The surface this binder covered was the edge of a β-strand and the largely hydrophobic helical face beside it, on a DJ-1/PfpI family protein from Eubacteriales. The binding effects described here were predicted by computation, not measured at the bench.

Target sequence: MCDASVFLGKMGILNNVKHTSNDLHDLKQWAGDSYMGEEKYMMQPAVSDNNIITANGTAPLEFAKEVMIALEVAPQKSILEWYNFHKYGCYEAPMPHM

Starting 63-residue minibinder: SIDEIVVFLRGGLAVSVDALLPRLREAESEDEFREWLRDAGFEDEDSESTDAFREIYRLYKSS

Predicted structure:
Amino acid sequence: MCDASVFLGKMGILNNVKHTSNDLHDLKQWAGDSYMGEEKYMMQPAVSDNNIITANGTAPLEFAKEVMIALEVAPQKSILEWYNFHKYGCYEAPMPHM
Amino acid sequence: SIDEIVVFLRGGLAVSVDALLPRLREAESEDEFREWLRDAGFEDEDSESTDAFREIYRLYKSS
């Protein structure tokens, strides 16, 4: 069990929040009967709901973006500029003002 | 309630903001914050998520 969302699923935490993971089928299989959150599963790189943030393992930038937004480290527009710069690079996105 | 962050580079990433925020407030250095992340299950790999959490620490402390 290498998926952080499986850990949360086993604890029942994902039953009440929108969330994502590496793979829904694996989440259901490995979290077992404690996980009843399939209707709240989102096919998105990262999901923030009720101060729980989950992400696919291929999406560390999207995860960090959601954490920055939830912590209010900067205005949301600035966080999105930071994200776009790091996601697409300096030849495709302007330098952020953060 | 959840008091831990569990982060896996090969698995999904997850954090509770309620668990993260006190640790950001209490940490007196970037190294102290990273140690807590590792204790909570964050794999301290050479990755974008590790670099992003260093940036999160710096931004939070400078705000």
């Amino acid at each position: 069990m290498c998926d952080a969302s499986v850990f949360l699923g086993k604890m029942g935490i994902l039953n009440n929040v929108k969330h994502t993971s590496n793979d829904l089928h694996d989440l259901k299989q490995w979290a077992g009967d404690s996980y009843m959150g399939e209707e709240k599963y989102m096919m998105q790189p990262a999901v923030s709901d009720n101060n729980i943030i989950t992400a696919n393992g291929t999406a560390p930038l999207e995860f960090a973006k959601e954490v920055m937004i939830a912590l209010e480290v900067a205005p949301q527009k600035s966080i999105l500029e930071w994200y776009n710069f790091h996601k697409y690079g300096c030849y495709e996105a302007p330098m952020p003002h953060m | 309630s959840i008091d831990e962050i569990v982060v896996f580079l090969r698995g999904g990433l997850a954090v509770s903001v309620d668990a993260l925020l006190p640790r950001l407030r209490e940490a007196e250095s970037e190294d102290e914050f990273r140690e807590w992340l590792r204790d909570a299950g964050f794999e301290d790999e050479d990755s974008e998520s590790t670099d992003a959490f260093r940036e999160i620490y710096r931004l939070y402390k400078s705000s």

The binder's first strand paired with the target's, with backbone hydrogen bonds running from binder Leu13, Val15 and, just past the strand, Val17 to target Ala55, Ile53 and Asn51. Its first helix rested on target Leu71, and its third lay along the target from Phe63 to Val73. Each design below mutated the binder and was compared with its parent, the best design up to that point.

Ile2 to Thr with Ile56 to Ala ranked lower than the starting design. In the binder's opening loop, Ile2 had touched target Leu8 and Ile13, whereas threonine made no lasting contact. In the third helix, Ile56 had spanned target Ala64, Val67 and Met68, and alanine reached only Met68. Both mutations gave up hydrophobic contact, the likely cost.

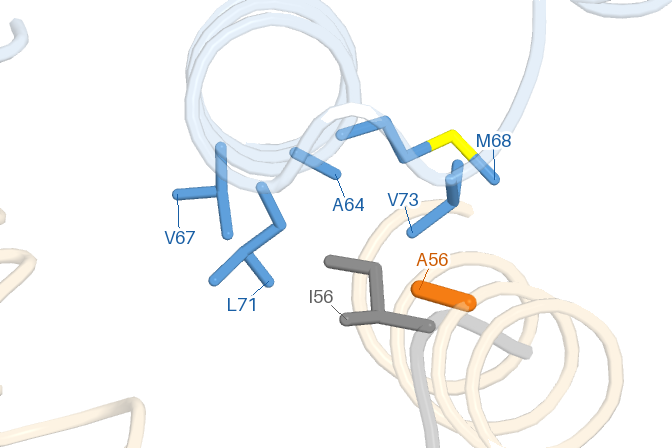
Ile56 to Ala near target Ala64, Val67 and Met68, with the old side chain gray, the new one orange and target residues blue. These views use one predicted model apiece and draw its polar contacts as dashes; the text goes by what most predictions agree on, which may be fewer bonds.

Ala14 to Thr with Ala52 to Leu was predicted to bind more tightly and became the parent. Strand position 14 packed against target Thr54 either way. In the third helix, Ala52 had hardly reached the target, but leucine settled against its Pro60, Leu61, Ala64 and Trp82. Filling that hydrophobic patch is a plausible explanation, though the mutations were not tested apart. The pose also shifted, and binder Arg10 met target Trp30.

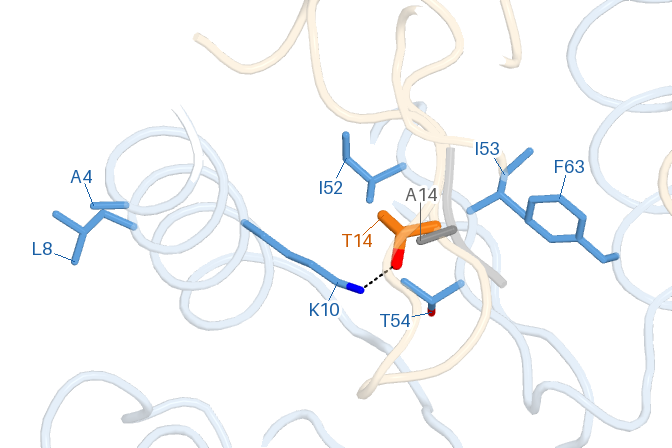
Ala14 to Thr beside target Lys10, Ile53 and Thr54.

The calculation strongly disfavored Phe8 to Gln, Gly12 to Tyr and Val17 to Thr. The two loop positions gained contacts: Gln8 hydrogen-bonded to the target backbone from Cys2 to Ala4, and Tyr12 to target Asp3. Thr17 kept the backbone bond to target Asn51 and added another hydrogen bond, but traded packing on Asn51, Ile53 and Ala70 for Leu71. New polar contacts may have been poor compensation for valine's hydrophobic fit.

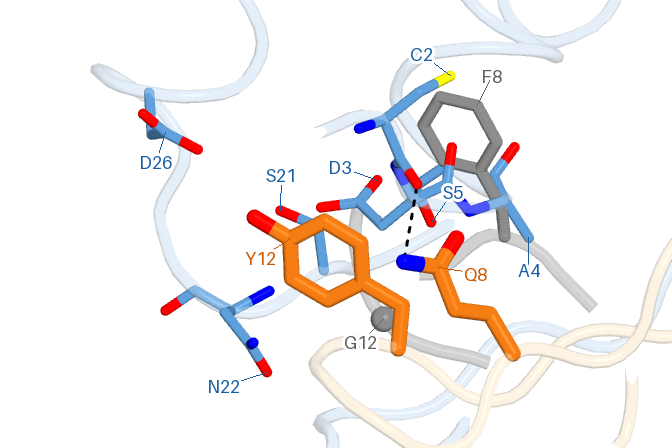
Gly12 to Tyr and Phe8 to Gln near target Cys2, Asp3, Ser21 and Asn22.

Leu13 to Val, Leu20 to Val and Leu52 to Ile made a far poorer predicted binder, with no reliable pose. The leucines had covered target Ala55 and Phe63, Leu71, and the Pro60 patch, respectively. All three replacements branch close to the backbone, so shape may have mattered even with hydrophobicity preserved.

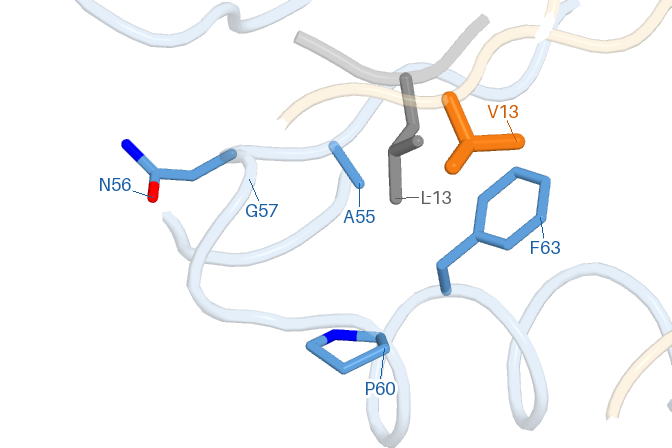
Leu13 to Val beside target Ala55, Pro60 and Phe63.

With Arg10 to Lys and Leu13 to Met, predicted binding was weaker. Lysine lost the loop's contact with target Trp30, a ring against which arginine's flat end can stack. Methionine kept the strand bond and leucine's partners while adding target Gly57 and Pro60, so the loop mutation is the more obvious suspect, though an unproven one.

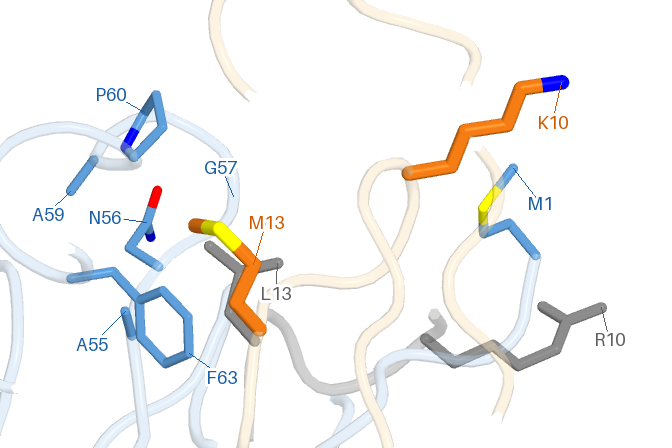
Leu13 to Met and Arg10 to Lys with target Met1, Ala55, Pro60 and Phe63.

Leu21 to Phe with Phe53 to Tyr ranked far lower, and the binder could not be placed with confidence. Leu21 had rested on target Leu71, and binder Phe53 on target Phe63. A bulkier ring or a buried hydroxyl could have upset either snug contact.

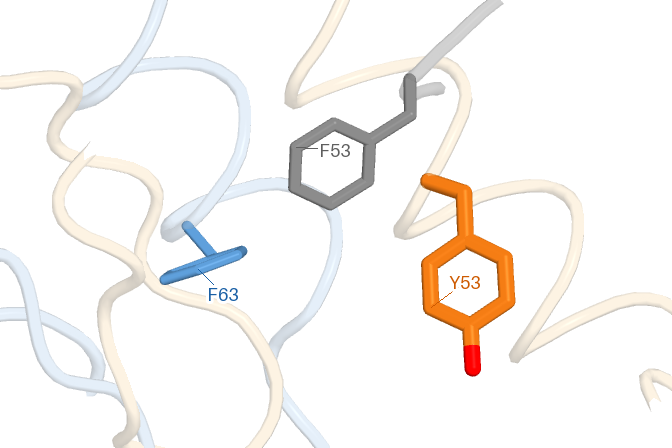
Phe53 to Tyr beside target Phe63, overlaid on the parent's pose.

Asp18 to Gly with Glu55 to Arg was predicted to bind much worse and left the pose uncertain. Asp18 had hydrogen-bonded to target Asn51, while Glu55 only grazed target Met68. Glycine cannot make that side-chain bond and tends to loosen helices, although the charge reversal may also have contributed.

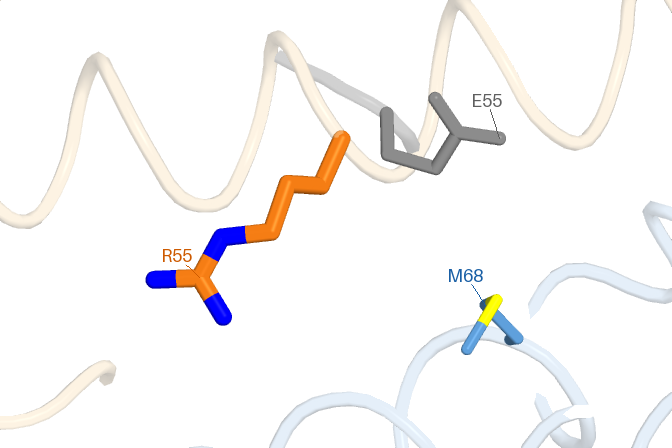
Glu55 to Arg near target Met68.

Leu24 to Tyr, Glu48 to Val and Leu52 to Val were heavily disfavored, yielding no dependable complex. In the parent, these positions touched target Leu71, Pro60, and the patch from Pro60 to Trp82, respectively. Valine is shorter than leucine and less suited to a helix, so it may have underfilled that patch.

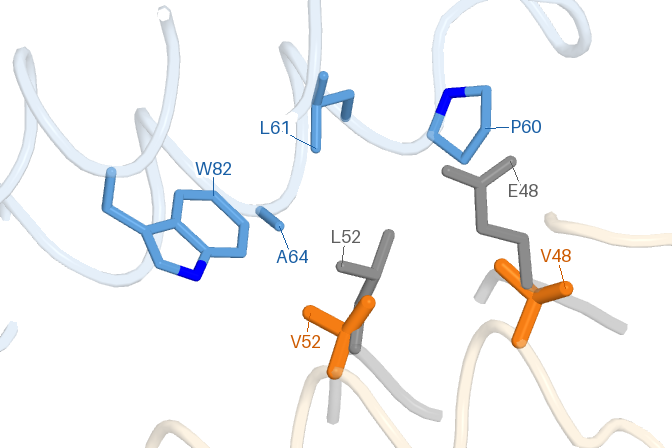
Leu52 to Val and Glu48 to Val near target Pro60, Leu61, Ala64 and Trp82.

Leu20 to Ala with Phe53 to Arg gave a much poorer predicted binder, with no trustworthy placement. Alanine shortened a side chain that had reached target Leu71, and arginine brought a charge to the position facing target Phe63. Either could have spoiled the hydrophobic center of the interface.

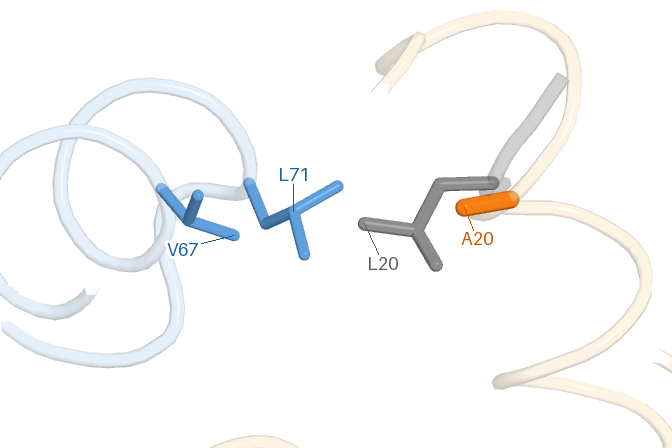
Leu20 to Ala near target Val67 and Leu71.

Ile2 to Tyr, Gly12 to Gln and Asp18 to Thr were together predicted to bind more weakly. Tyr2 still touched target Ile13, Thr18 still hydrogen-bonded to target Asn51, and Gln12 gained packing on target Ser21. The contacts did not explain the drop.

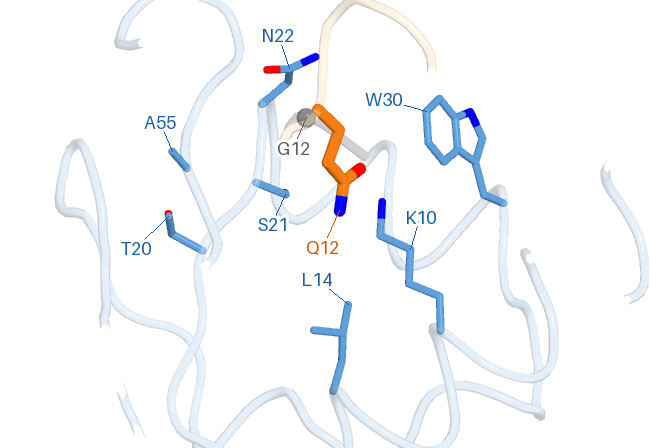
Gly12 to Gln among target Ser21, Asn22 and Ala55.

Ile2 to Glu, Leu13 to Glu and Glu48 to Asn ranked far below the parent, and no convincing pose emerged. The original residues had met target Ile13, Ala55 and Phe63, and Pro60, respectively. Two hydrophobic contacts were handed to charged side chains, and burying glutamate beside Phe63 would probably be especially costly.

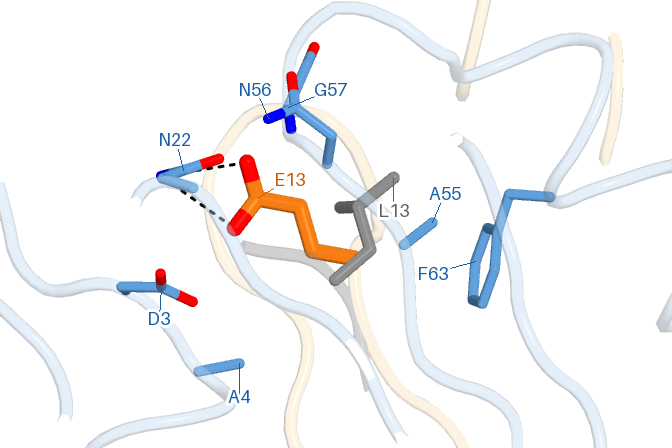
Leu13 to Glu near target Ala55, Gly57 and Phe63.

The calculation favored Leu21 to Arg, Ser49 to Ala and Ser63 to Gln, and all three passed into the new parent. Arg21 still packed on target Leu71, presumably through its long hydrocarbon stem. Ala49, like serine, only brushed target Pro60, but alanine generally suits a helix better. At the binder's tip, Gln63 kept serine's contact with target Val73 and added hydrogen bonds to the backbone of Glu72 and Val73. Elsewhere, binder Gly11 formed a backbone bond with target Asn22, while Arg10 left Trp30. Glutamine's longer reach may have helped, but no mutation was isolated.

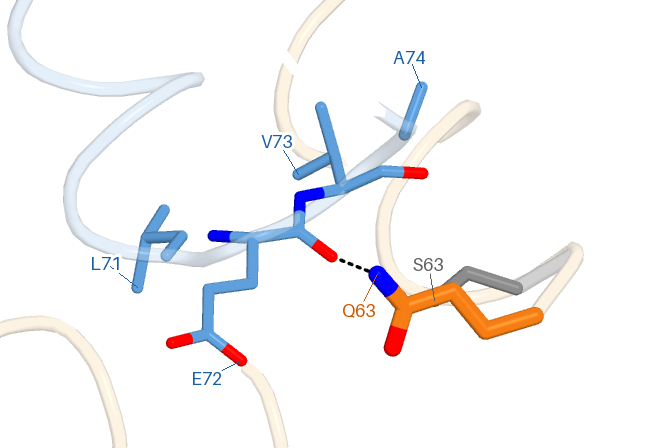
Ser63 to Gln beside target Leu71, Glu72, Val73 and Ala74.

Arg10 to Gly with Leu13 to Tyr ranked about level with this parent, which was retained. Tyrosine preserved the strand bond and packing on target Ala55, Pro60 and Phe63, and also reached Gly57. The binder's loop lost its hydrogen bonds to target Asn22, while Thr14 lost its bond to target Lys10 and picked up Ala4, Ser5 and Leu8. Gains and losses may have balanced.

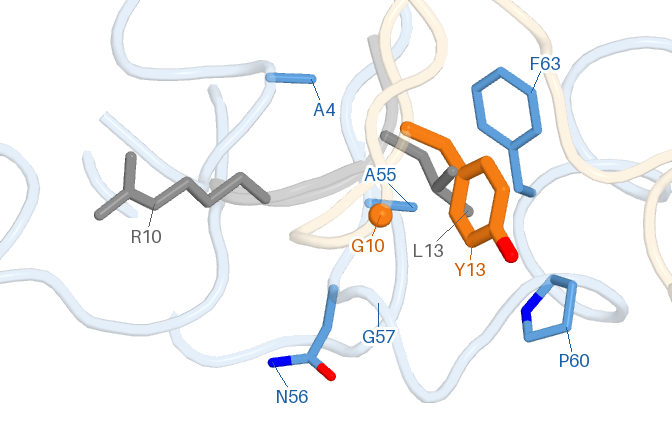
Leu13 to Tyr and Arg10 to Gly with target Ala4, Ala55, Gly57 and Phe63.

Ile2 to Leu, Leu13 to Tyr and Val15 to Ala left predicted binding essentially unchanged. Leu2 slipped off target Ile13, and Tyr13 again added target Gly57. Ala15 kept both the backbone bond to target Ile53 and the contact with Phe63, suggesting that a small side chain could suffice there.

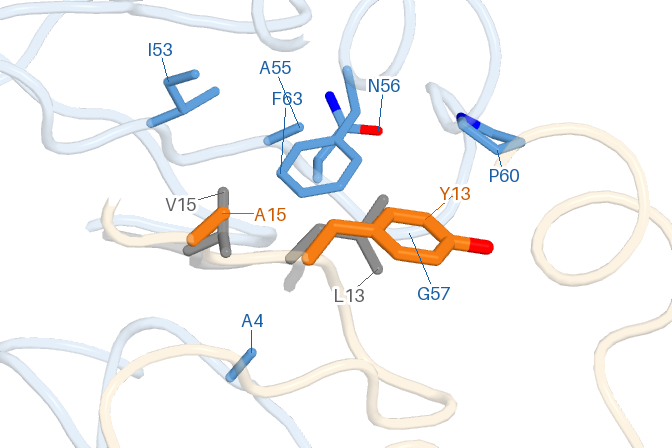
Leu13 to Tyr and Val15 to Ala along target Ile53, Ala55 and Phe63.

Leu13 to Tyr with Ser16 to Val was neither favored nor disfavored. Tyrosine made the same contacts as before, and strand position 16 stayed at the fringe of target Asn51 and Ile52. The added hydrophobic surface apparently had little to pack against.

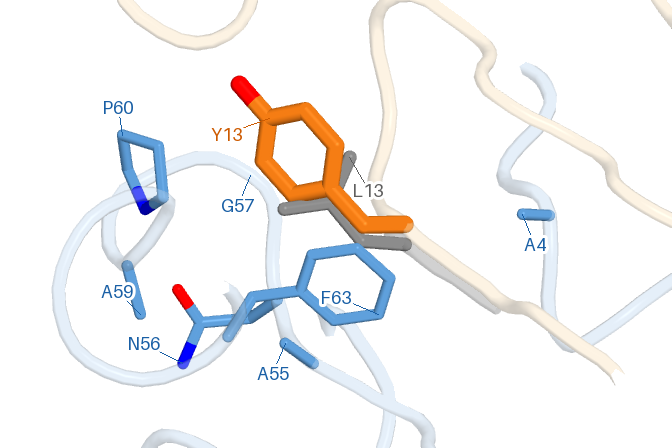
Leu13 to Tyr beside target Ala55, Gly57, Pro60 and Phe63.

Phe8 to Tyr with Val15 to Arg was predicted to bind far more weakly, without a credible pose. Phe8 had lain against target Lys10 and Trp30, and Val15 against target Phe63. A long, charged residue in the paired strand seems more disruptive than an extra hydroxyl in the loop, though the two were not separated.

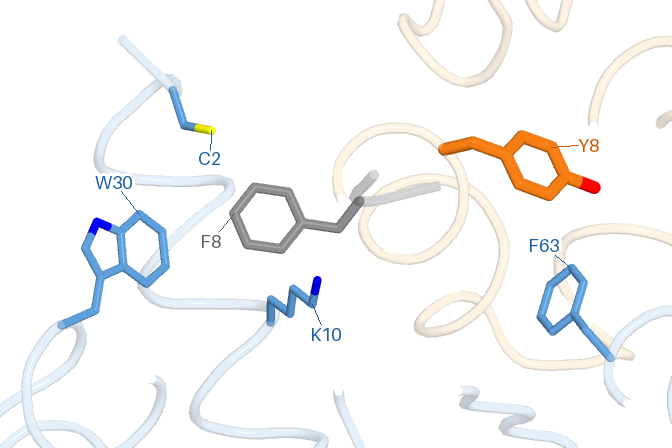
Phe8 to Tyr near target Lys10 and Trp30, overlaid on the parent's pose.

Ile2 to Leu, Leu9 to Ala and Leu13 to Tyr ranked much the same as the parent. This time Leu2 held on to target Ile13, and Ala9 gave up only a glancing contact with target Asn22. Tyr13 extended to target Asn56 and Gly57, again with no net benefit.

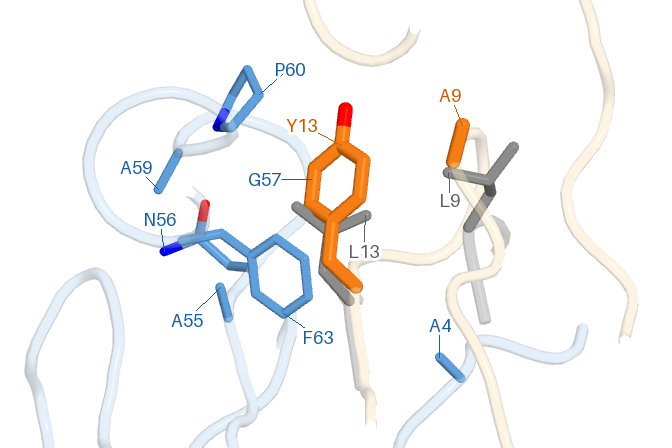
Leu13 to Tyr and Leu9 to Ala with target Ala55, Asn56, Gly57 and Phe63.

Ile5 to Glu with Phe8 to Leu made little difference to predicted binding. Glu5 lost isoleucine's contact with target Ile13, and Leu8 lost the ring's contacts with target Lys10 and Trp30. Those loop contacts apparently contributed little in this parent.

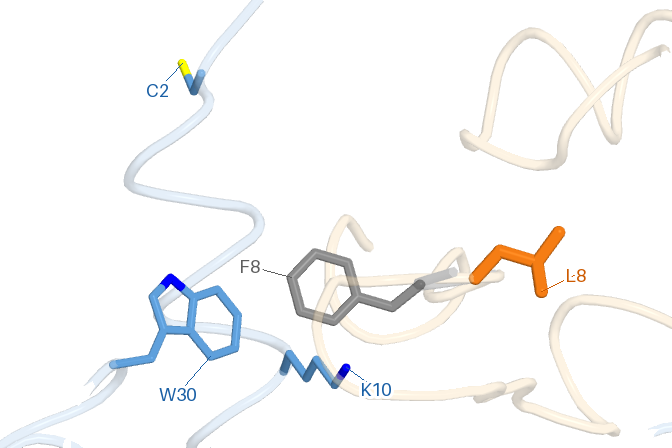
Phe8 to Leu near target Cys2, Lys10 and Trp30.

The best design therefore carried Ala14 to Thr, Leu21 to Arg, Ser49 to Ala, Ala52 to Leu and Ser63 to Gln. It ranked far higher than the starting design and had a confidently predicted interface.

Final sequence: SIDEIVVFLRGGLTVSVDALRPRLREAESEDEFREWLRDAGFEDEDSEATDLFREIYRLYKSQ

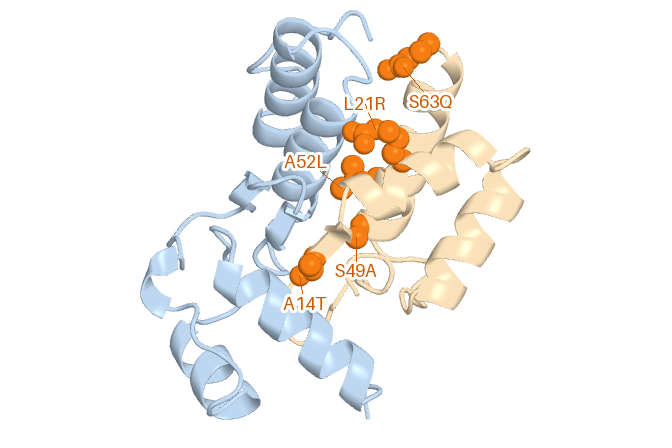
The final complex, with the target pale blue, the binder pale orange and the mutated side chains as orange spheres.

For this target, the predictions favored strand pairing backed by well-fitted hydrophobic side chains. Binder positions 13, 15 and 17 supplied the backbone bonds to target Ala55, Ile53 and Asn51. Position 13 accepted leucine or tyrosine, position 15 valine or alanine, and the best design kept Val17, with Asp18 hydrogen-bonding to target Asn51. On the helices, the preferred set was Leu52 against target Pro60, Leu61, Ala64 and Trp82, Phe53 against target Phe63, Ile56 across target Ala64, Val67 and Met68, and Leu20 and Leu24 near target Leu71. Long polar side chains suited the rim, as with Arg21 and Gln63, and the opening loop could shed several contacts at little predicted cost.

The calculation disfavored designs that put charge against target Phe63, shrank the helical packing residues, swapped interface leucines for β-branched residues, or enlarged binder Gly12. Since mutations always came in groups, these are patterns across designs rather than verdicts on single residues.